# Swaps in a minibinder against cystatin-B

The target was cystatin-B.

Target sequence: MPMCGGLTDVKQADEEVQKICDAMKPHAEQKTGRNFEVFTAKNYKTQVVAGTNYFIKVHVGGDECVHLRVYKKLPCYGGELELSSVQHPKSHDDSIEYF

Starting binder sequence: SGQERREMRMVLAAVRRAVREGEMVIRYGSAKQVRTRIRATRDNMELIRATPFPPGFARRLLRMFQRLLDRLERRLAQL

The two are predicted to dock like this:
């Protein structure tokens, strides 16, 4: 059974997802107390219900990643982004799980 | 508007899909998968409440998820 907590299969990050990460970087720095010199989206999973929750693996240097949960509102309600949660530290080997 | 109606149809389809997936978790899922689905269902209900949907549409979606949540919680109690 492909039961992944309601998340899609993993997708490789693209320019749109990197733009989401760039917009969230200051908020992620605030939540973690870190300043990230590297903040490169690697891959992600989504959950689409009333808007879209993105669960994104972001490389931050060396073997270290963070996982971001970002909520994107429906386009008809403005399409705004909100950083919901950050998991850190993570490695590149940690799978993206619902959080 | 036409865009709003399309997006609401897409939301209803997504809720129906989430309910179907939740039913599979009830039938075949581990306790961990059931607990994760309960959390995700509650999160989705909060997002629906925070979204300025027409009240009747919001109530419909919340009723669908509430029924799923009740079933998930009953299943967890058995596991």
């Amino acid at each position: 059974m492909p039961m992944c907590g309601g998340l899609t299969d993993v997708k490789q990050a693209d320019e749109e997802v990197q733009k989401i990460c760039d917009a969230m970087k200051p908020h992620a720095e605030q939540k973690t107390g870190r300043n990230f010199e590297v903040f490169t989206a690697k891959n992600y999973k989504t959950q689409v219900v009333a808007g879209t929750n993105y669960f994104i693996k972001v490389h931050v240097g060396g073997d270290e990643c963070v996982h971001l949960r970002v909520y994107k509102k429906l386009p008809c309600y403005g399409g705004e982004l909100e950083l919901s949660s950050v998991q850190h530290p993570k490695s590149h080997d940690d799978s993206i799980e619902y959080f | 508007s036409g865009q709003e109606r399309r997006e609401m149809r897409m939301v209803l389809a997504a809720v129906r899909r989430a309910v179907r997936e939740g039913e599979m978790v009830i039938r075949y899922g581990s306790a961990k998968q059931v607990r994760t689905r309960i959390r995700a269902t509650r999160d989705n209900m909060e997002l629906i409440r925070a979204t300025p949907f027409p009240p009747g549409f919001a109530r419909r979606l919340l009723r669908m998820f509430q029924r799923l949540l009740d079933r998930l919680e009953r299943r967890l109690a058995q596991l």

All structures and binding effects described here were predicted by a model, and none was measured in an experiment.

## 1. A14L

Binder A14, in helix 1, grazed target V48 and V49 in the starting design, which served as the first baseline. With leucine there, predicted binding was sharply reduced. The model could not place the variant reliably on the target, possibly because the site had too little room for a larger side chain.

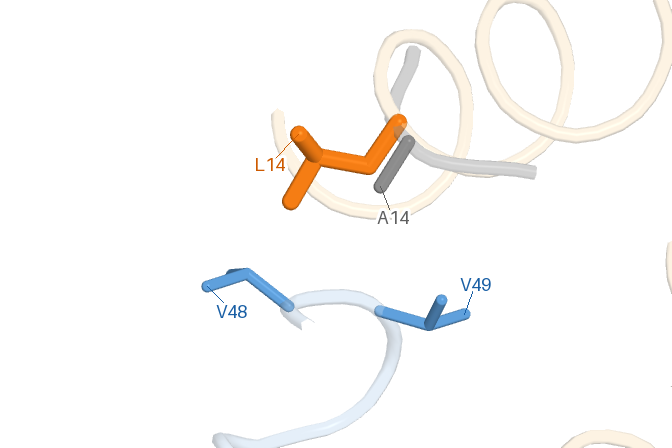
A14L beside target V48 and V49, with the old side chain in gray, the new one in orange and target residues in blue. Dashes in these pictures mark polar contacts in a single prediction; the text goes by what most predictions agree on, which may be fewer bonds.

## 2. Q33I

In helix 2, binder Q33 made marginal contact with target M3. The swap to isoleucine left predicted binding essentially unchanged, and the baseline stayed. I33 did rest against M3, but a hydrophobic contact with this probably flexible end of the target seemed to be worth little.

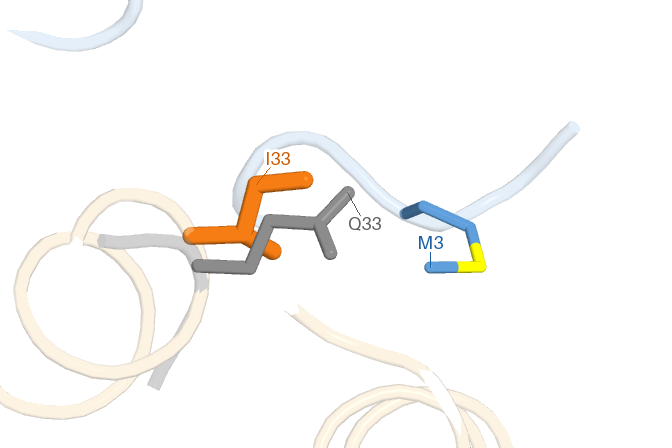
Q33I with target M3.

## 3. V15F

Binder V15 in helix 1, which brushed target V49, became phenylalanine. The predicted effect was strongly negative. No dependable bound arrangement emerged, suggesting that the ring was too bulky to fit beside V49.

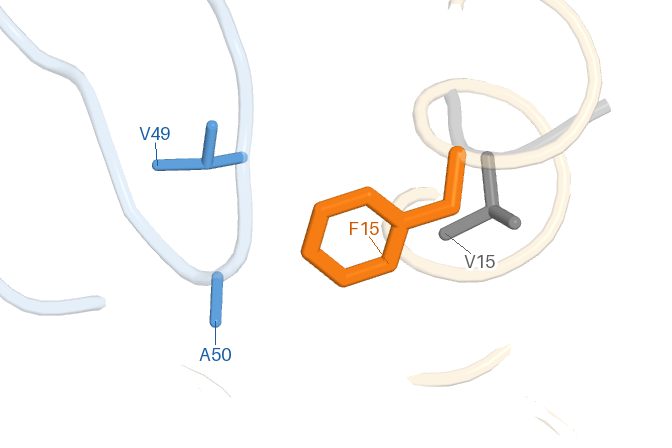
V15F with target V49 and A50.

## 4. L47F

Binder L47, in helix 2, lay against target Y71. The phenylalanine variant was predicted to bind much worse. Two aromatic rings can stack favorably, but the model found no convincing complex, perhaps because the rigid ring could not fit among Y71 and its polar neighbors.

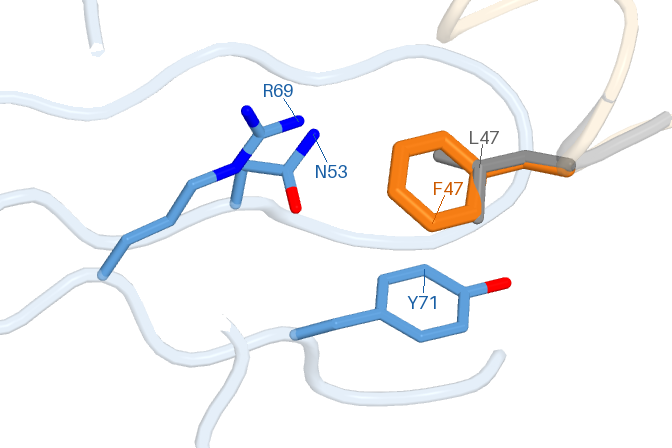
L47F with target N53, R69 and Y71.

## 5. A14V

This variant put valine in place of binder A14, the helix 1 residue lightly touching target V48 and V49. It was predicted to weaken binding greatly. As with leucine, the binder's placement became uncertain, so even modest added bulk appeared to be too much.

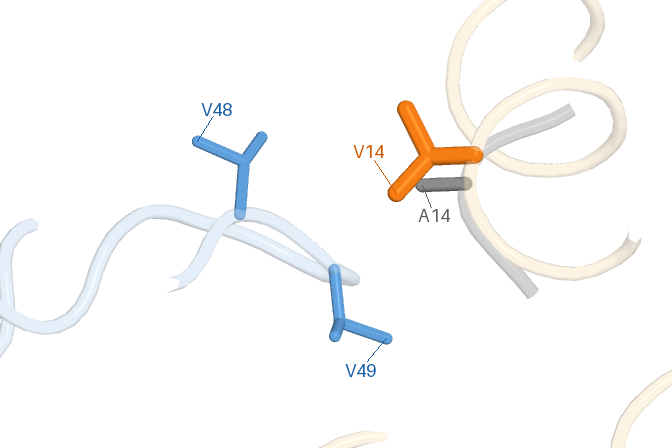
A14V with target V48 and V49.

## 6. F53W

Binder F53, in the loop after helix 2, nestled against target A50, L74 and Y77. Tryptophan was predicted to bind worse. W53 kept the same partners, so the contacts did not explain the loss, though the larger ring may have fitted the hydrophobic patch less neatly.

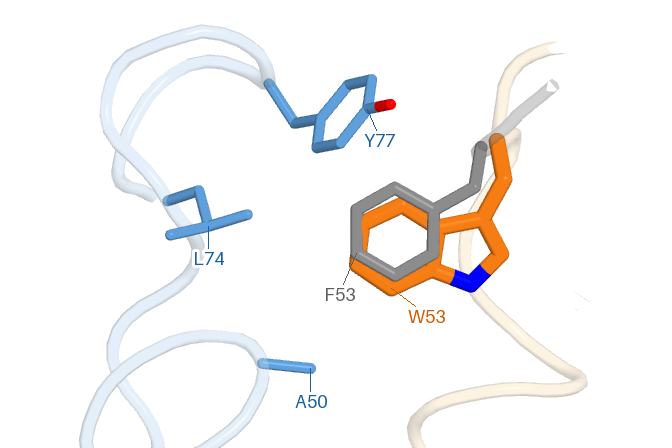
F53W with target A50, L74 and Y77.

## 7. T51W

In the same loop, binder T51 leaned on target Y77. Replacing it with tryptophan was expected to hurt binding badly. The variant had no trustworthy docked position, and the indole ring probably needed more space than the loop had against the target.

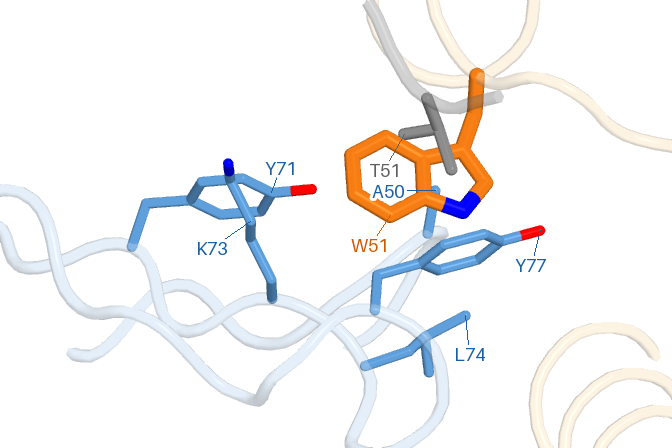
T51W with target A50, Y71, K73, L74 and Y77.

## 8. R37E

Binder R37, in helix 2, skimmed target M3, G5 and G6. Reversing its charge with glutamate made no real difference to predicted binding, and the swap was not kept. E37 formed a hydrogen bond to the backbone of target G5, which, near an exposed chain end, may only have replaced a bond to water.

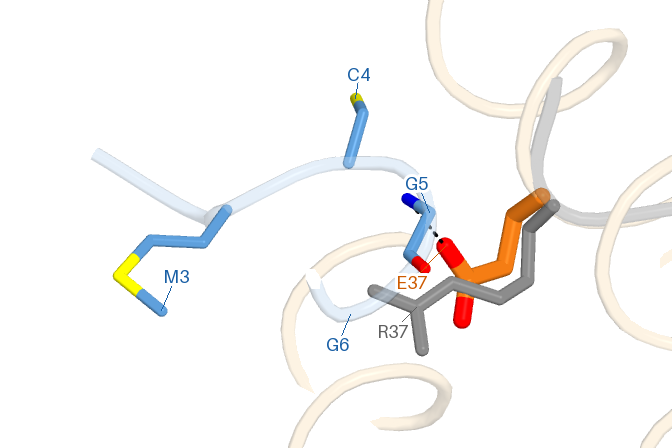
R37E with target M3, C4, G5 and G6.

## 9. K32Y and R39K

Both swaps were in helix 2, where binder K32 had no lasting contact with the target and R39 just reached target Y98 and F99. Together they improved predicted binding, and this variant became the baseline.

Y32 grazed target E97, while K39 settled against target Y98 despite lying near the like charge of target R69. Better packing around these C-terminal residues could have accounted for the gain, but the variant did not separate the two swaps.

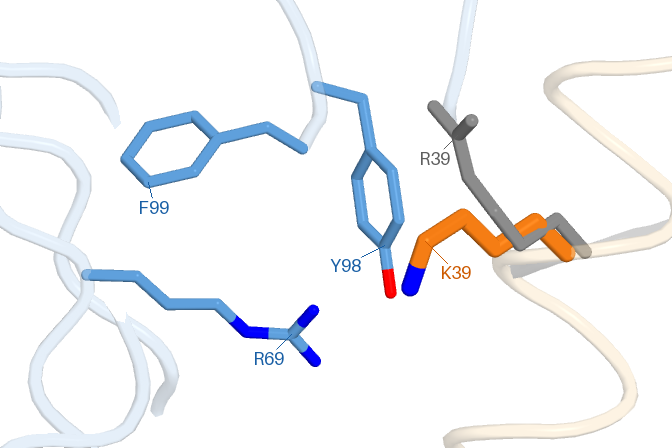
R39K with target R69, Y98 and F99.

## 10. D43E

Binder D43, in helix 2, formed a salt bridge with target R69 and a hydrogen bond to target Y98. Lengthening it to glutamate reduced predicted binding. E43 retained both interactions, but binder V11 lost its contact with target A50. The extra methylene may have nudged the binder out of its best alignment.

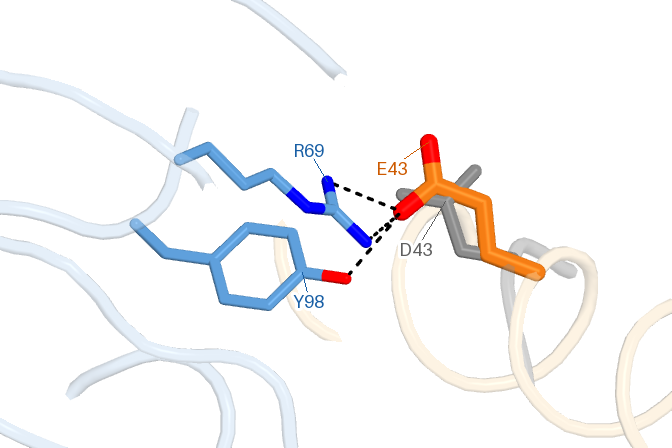
D43E with target R69 and Y98.

## 11. E7L and V11E

In helix 1, binder E7 lay along target P75 and C76 and hydrogen-bonded to the C76 backbone, while V11 sat against target V49, A50 and L74. The predicted effect of the paired swaps was negative.

L7 touched target L74 and C76 but could not make the hydrogen bond. E11 stayed on V49 and A50 and bonded to the A50 backbone, but left L74. Binder I48 gained contact with V49, whereas binder E4 lost its hydrogen bond to target Y77 and F53 drew away from that ring. The looser hold on this target loop probably outweighed the new contacts, though neither swap could be blamed alone.

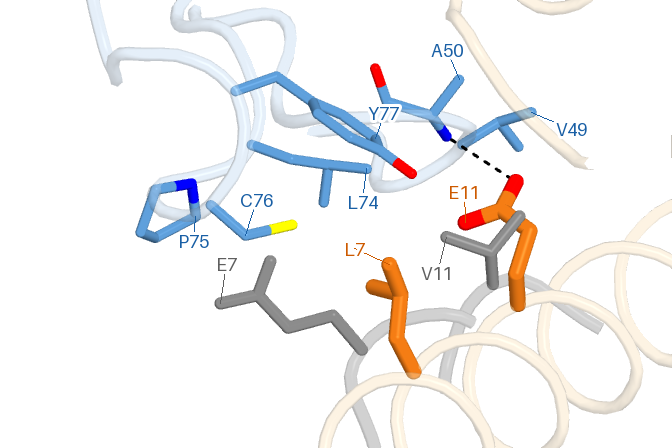
V11E and E7L with target V49, A50, L74, P75, C76 and Y77.

## 12. L47E

Binder L47, the helix 2 residue resting on target Y71, was changed to glutamate. This was predicted to strengthen binding, and the variant became the baseline, carrying K32Y, R39K and L47E.

E47 kept the Y71 contact and added a hydrogen bond to target N53 and a salt bridge with target R69. Binder N44 also gained a hydrogen bond to target Q47, and binder E4 came to rest on target Y77. Glutamate likely suited the site because its methylenes could meet the ring while its tip engaged polar groups that leucine could not.

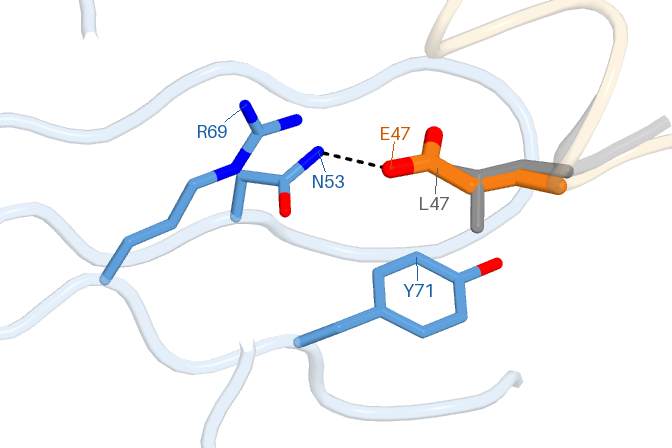
L47E with target N53, R69 and Y71.

## 13. E7P

Proline replaced binder E7, which touched target P75 and C76 and bonded to the C76 backbone. Predicted binding fell steeply. P7 kept only the packing with C76, binder Q3 and E4 both left that residue, and E4 lost its hydrogen bond to target Y77. New contacts from binder E21, Q33 and R37 to the target's N-terminus did not compensate. Besides removing a hydrogen bond, proline may have distorted helix 1.

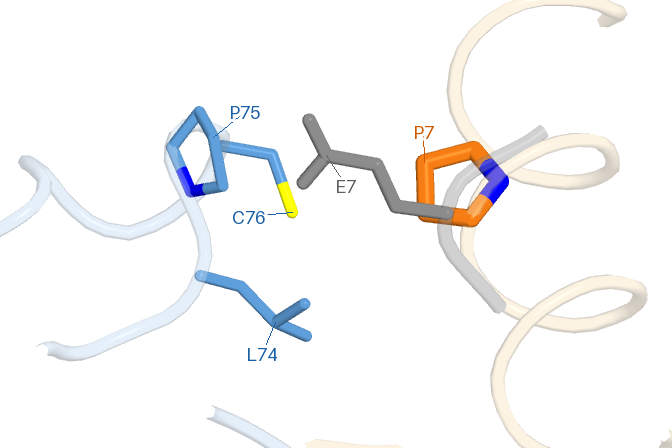
E7P with target L74, P75 and C76.

## 14. R17W

Binder R17, in helix 1, made only glancing contact with target V48. Tryptophan here was expected to hurt binding severely. W17 found no stable partner on the target. Binder R37 gained contact with target G5, but A14 lost target V49 and N44 lost its bond to target Q47. The ring may therefore have disturbed how the helices sat on the target.

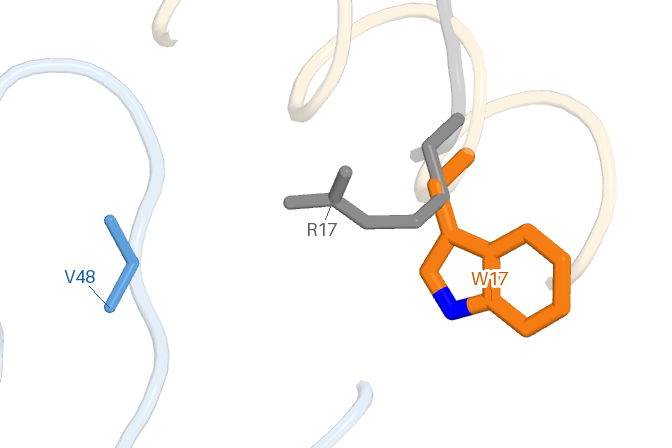
R17W with target V48.

## 15. Q3R and N44H

Binder Q3, in helix 1, touched target C76, and N44, in helix 2, bonded to target Q47 and lay against V49. The double variant was predicted to bind far worse. The binder shifted position, neither new residue held a target contact, and binder E4 lost its packing with target Y77. Histidine may have been too large for the central site, but its effect could not be separated from that of Q3R.

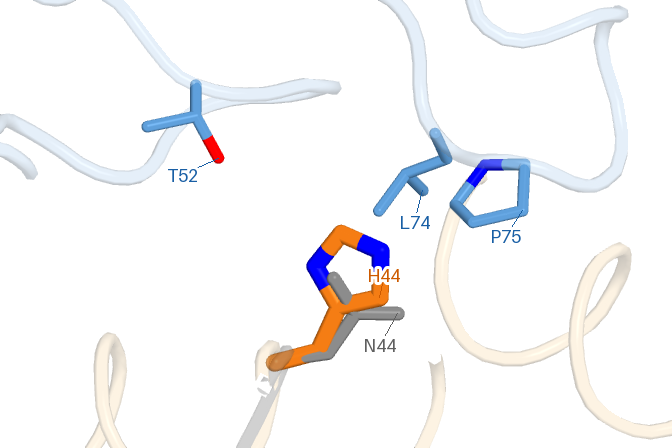
N44H with target T52, L74 and P75, with the old binder overlaid on the new pose.

## 16. E47A

Binder E47, which engaged target N53, R69 and Y71, was trimmed to alanine. Predicted binding was reduced. A47 only brushed target A50 and Y71, and the contacts from binder A14 to target V49 and from binder N44 to target Q47 disappeared. The position seemed to need a side chain long enough to reach its polar partners.

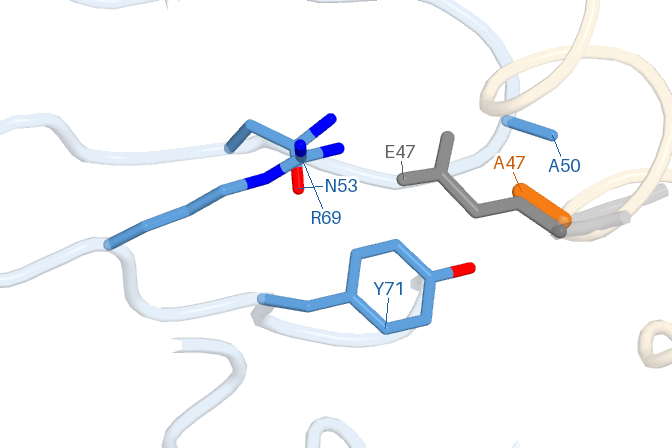
E47A with target A50, N53, R69 and Y71.

## 17. Y32K and E47Q

Binder Y32, in faint contact with target C4 and E97, reverted to lysine, and E47, set among target N53, R69 and Y71, became glutamine. Predicted binding was about the same, so the baseline was retained.

K32 had no persistent contact. Q47 of the binder kept the N53 hydrogen bond and the Y71 packing without the salt bridge, and binder N44 lost its bond to target Q47. Unless the swaps offset each other, neither the tyrosine at 32 nor the charge at 47 was essential.

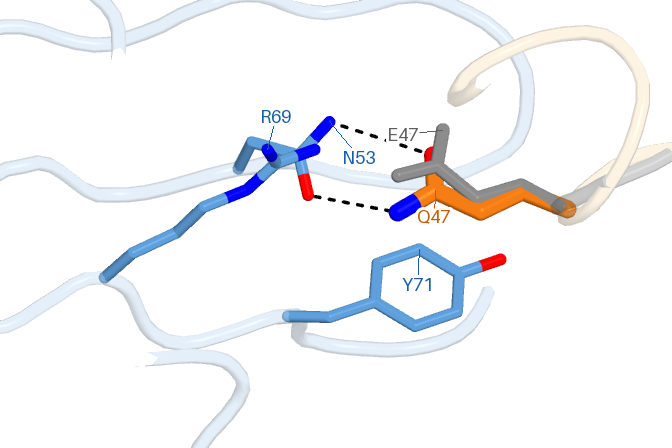
E47Q with target N53, R69 and Y71.

## 18. E7L

Here leucine alone replaced binder E7, the residue lying along target P75 and C76 and bonded to the C76 backbone. The predicted effect was heavily negative, and the model could not settle on a bound structure. Every variant lacking E7 had fared worse, consistent with its hydrogen bond anchoring helix 1. Why the loss was milder alongside V11E, on an earlier baseline, was unclear.

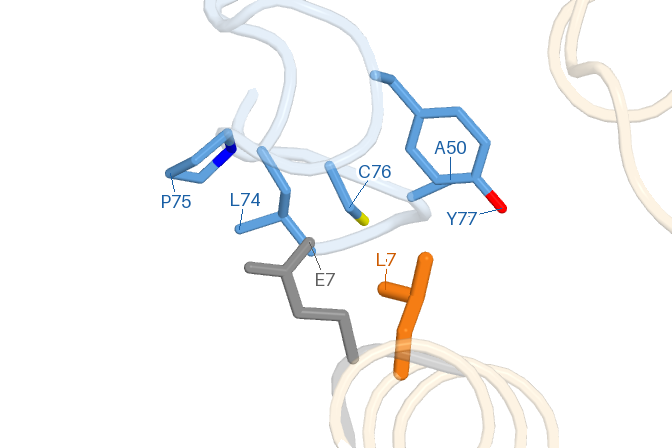
E7L with target A50, L74, P75, C76 and Y77.

## 19. A40E

Binder A40, in helix 2, sat against target Y98. Glutamate was predicted to weaken binding substantially. E40 kept that contact and added a hydrogen bond to target Q47, but binder E4 lost its packing with target C76 and Y77, and A14 lost target V49. The longer side chain probably pushed on the interface enough to loosen helix 1.

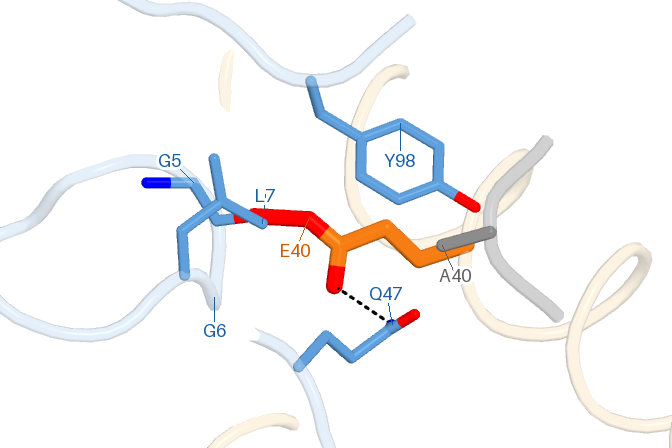
A40E with target G5, G6, L7, Q47 and Y98.

## The resulting design

The best design was variant 12, with K32Y, R39K and L47E. It was predicted to bind far better than the starting design, and its interface was modelled with confidence.

Final binder sequence: SGQERREMRMVLAAVRRAVREGEMVIRYGSAYQVRTRIKATRDNMEEIRATPFPPGFARRLLRMFQRLLDRLERRLAQL

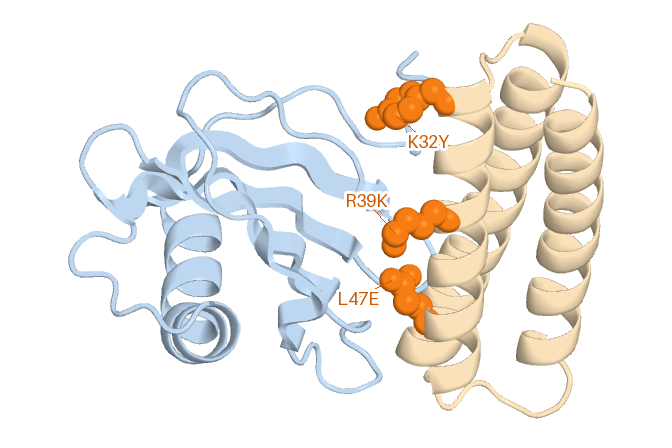
The final complex, with the target in pale blue, the binder in pale orange and the side chains that differ from the start as orange spheres.

## What the predictions favored for cystatin-B

At the target loop spanning L74 to Y77, the predictions favored polar anchors from helix 1: binder E7 bonded to the C76 backbone, and E4 to Y77. Binder V11, A14, F53 and F65 covered the hydrophobic patch of target V49, A50 and L74, while binder T51 and P52 lay against target Y77.

Helix 2 did best with a short acid at 43 for target R69 and Y98, and a long polar residue at 47, glutamate or probably glutamine, for target N53 and Y71. Binder N44 met target Q47 and V49, and binder T36, K39 and A40 surrounded target Y98.

The predictions disfavored added bulk at binder positions 14, 15, 40, 51 and 53, phenylalanine at 47, tryptophan at 17, a longer acid at 43 and the loss of E7. Extra contacts with the target's N-terminus brought no predicted benefit. New hydrogen bonds appeared to pay only when the existing fit was preserved.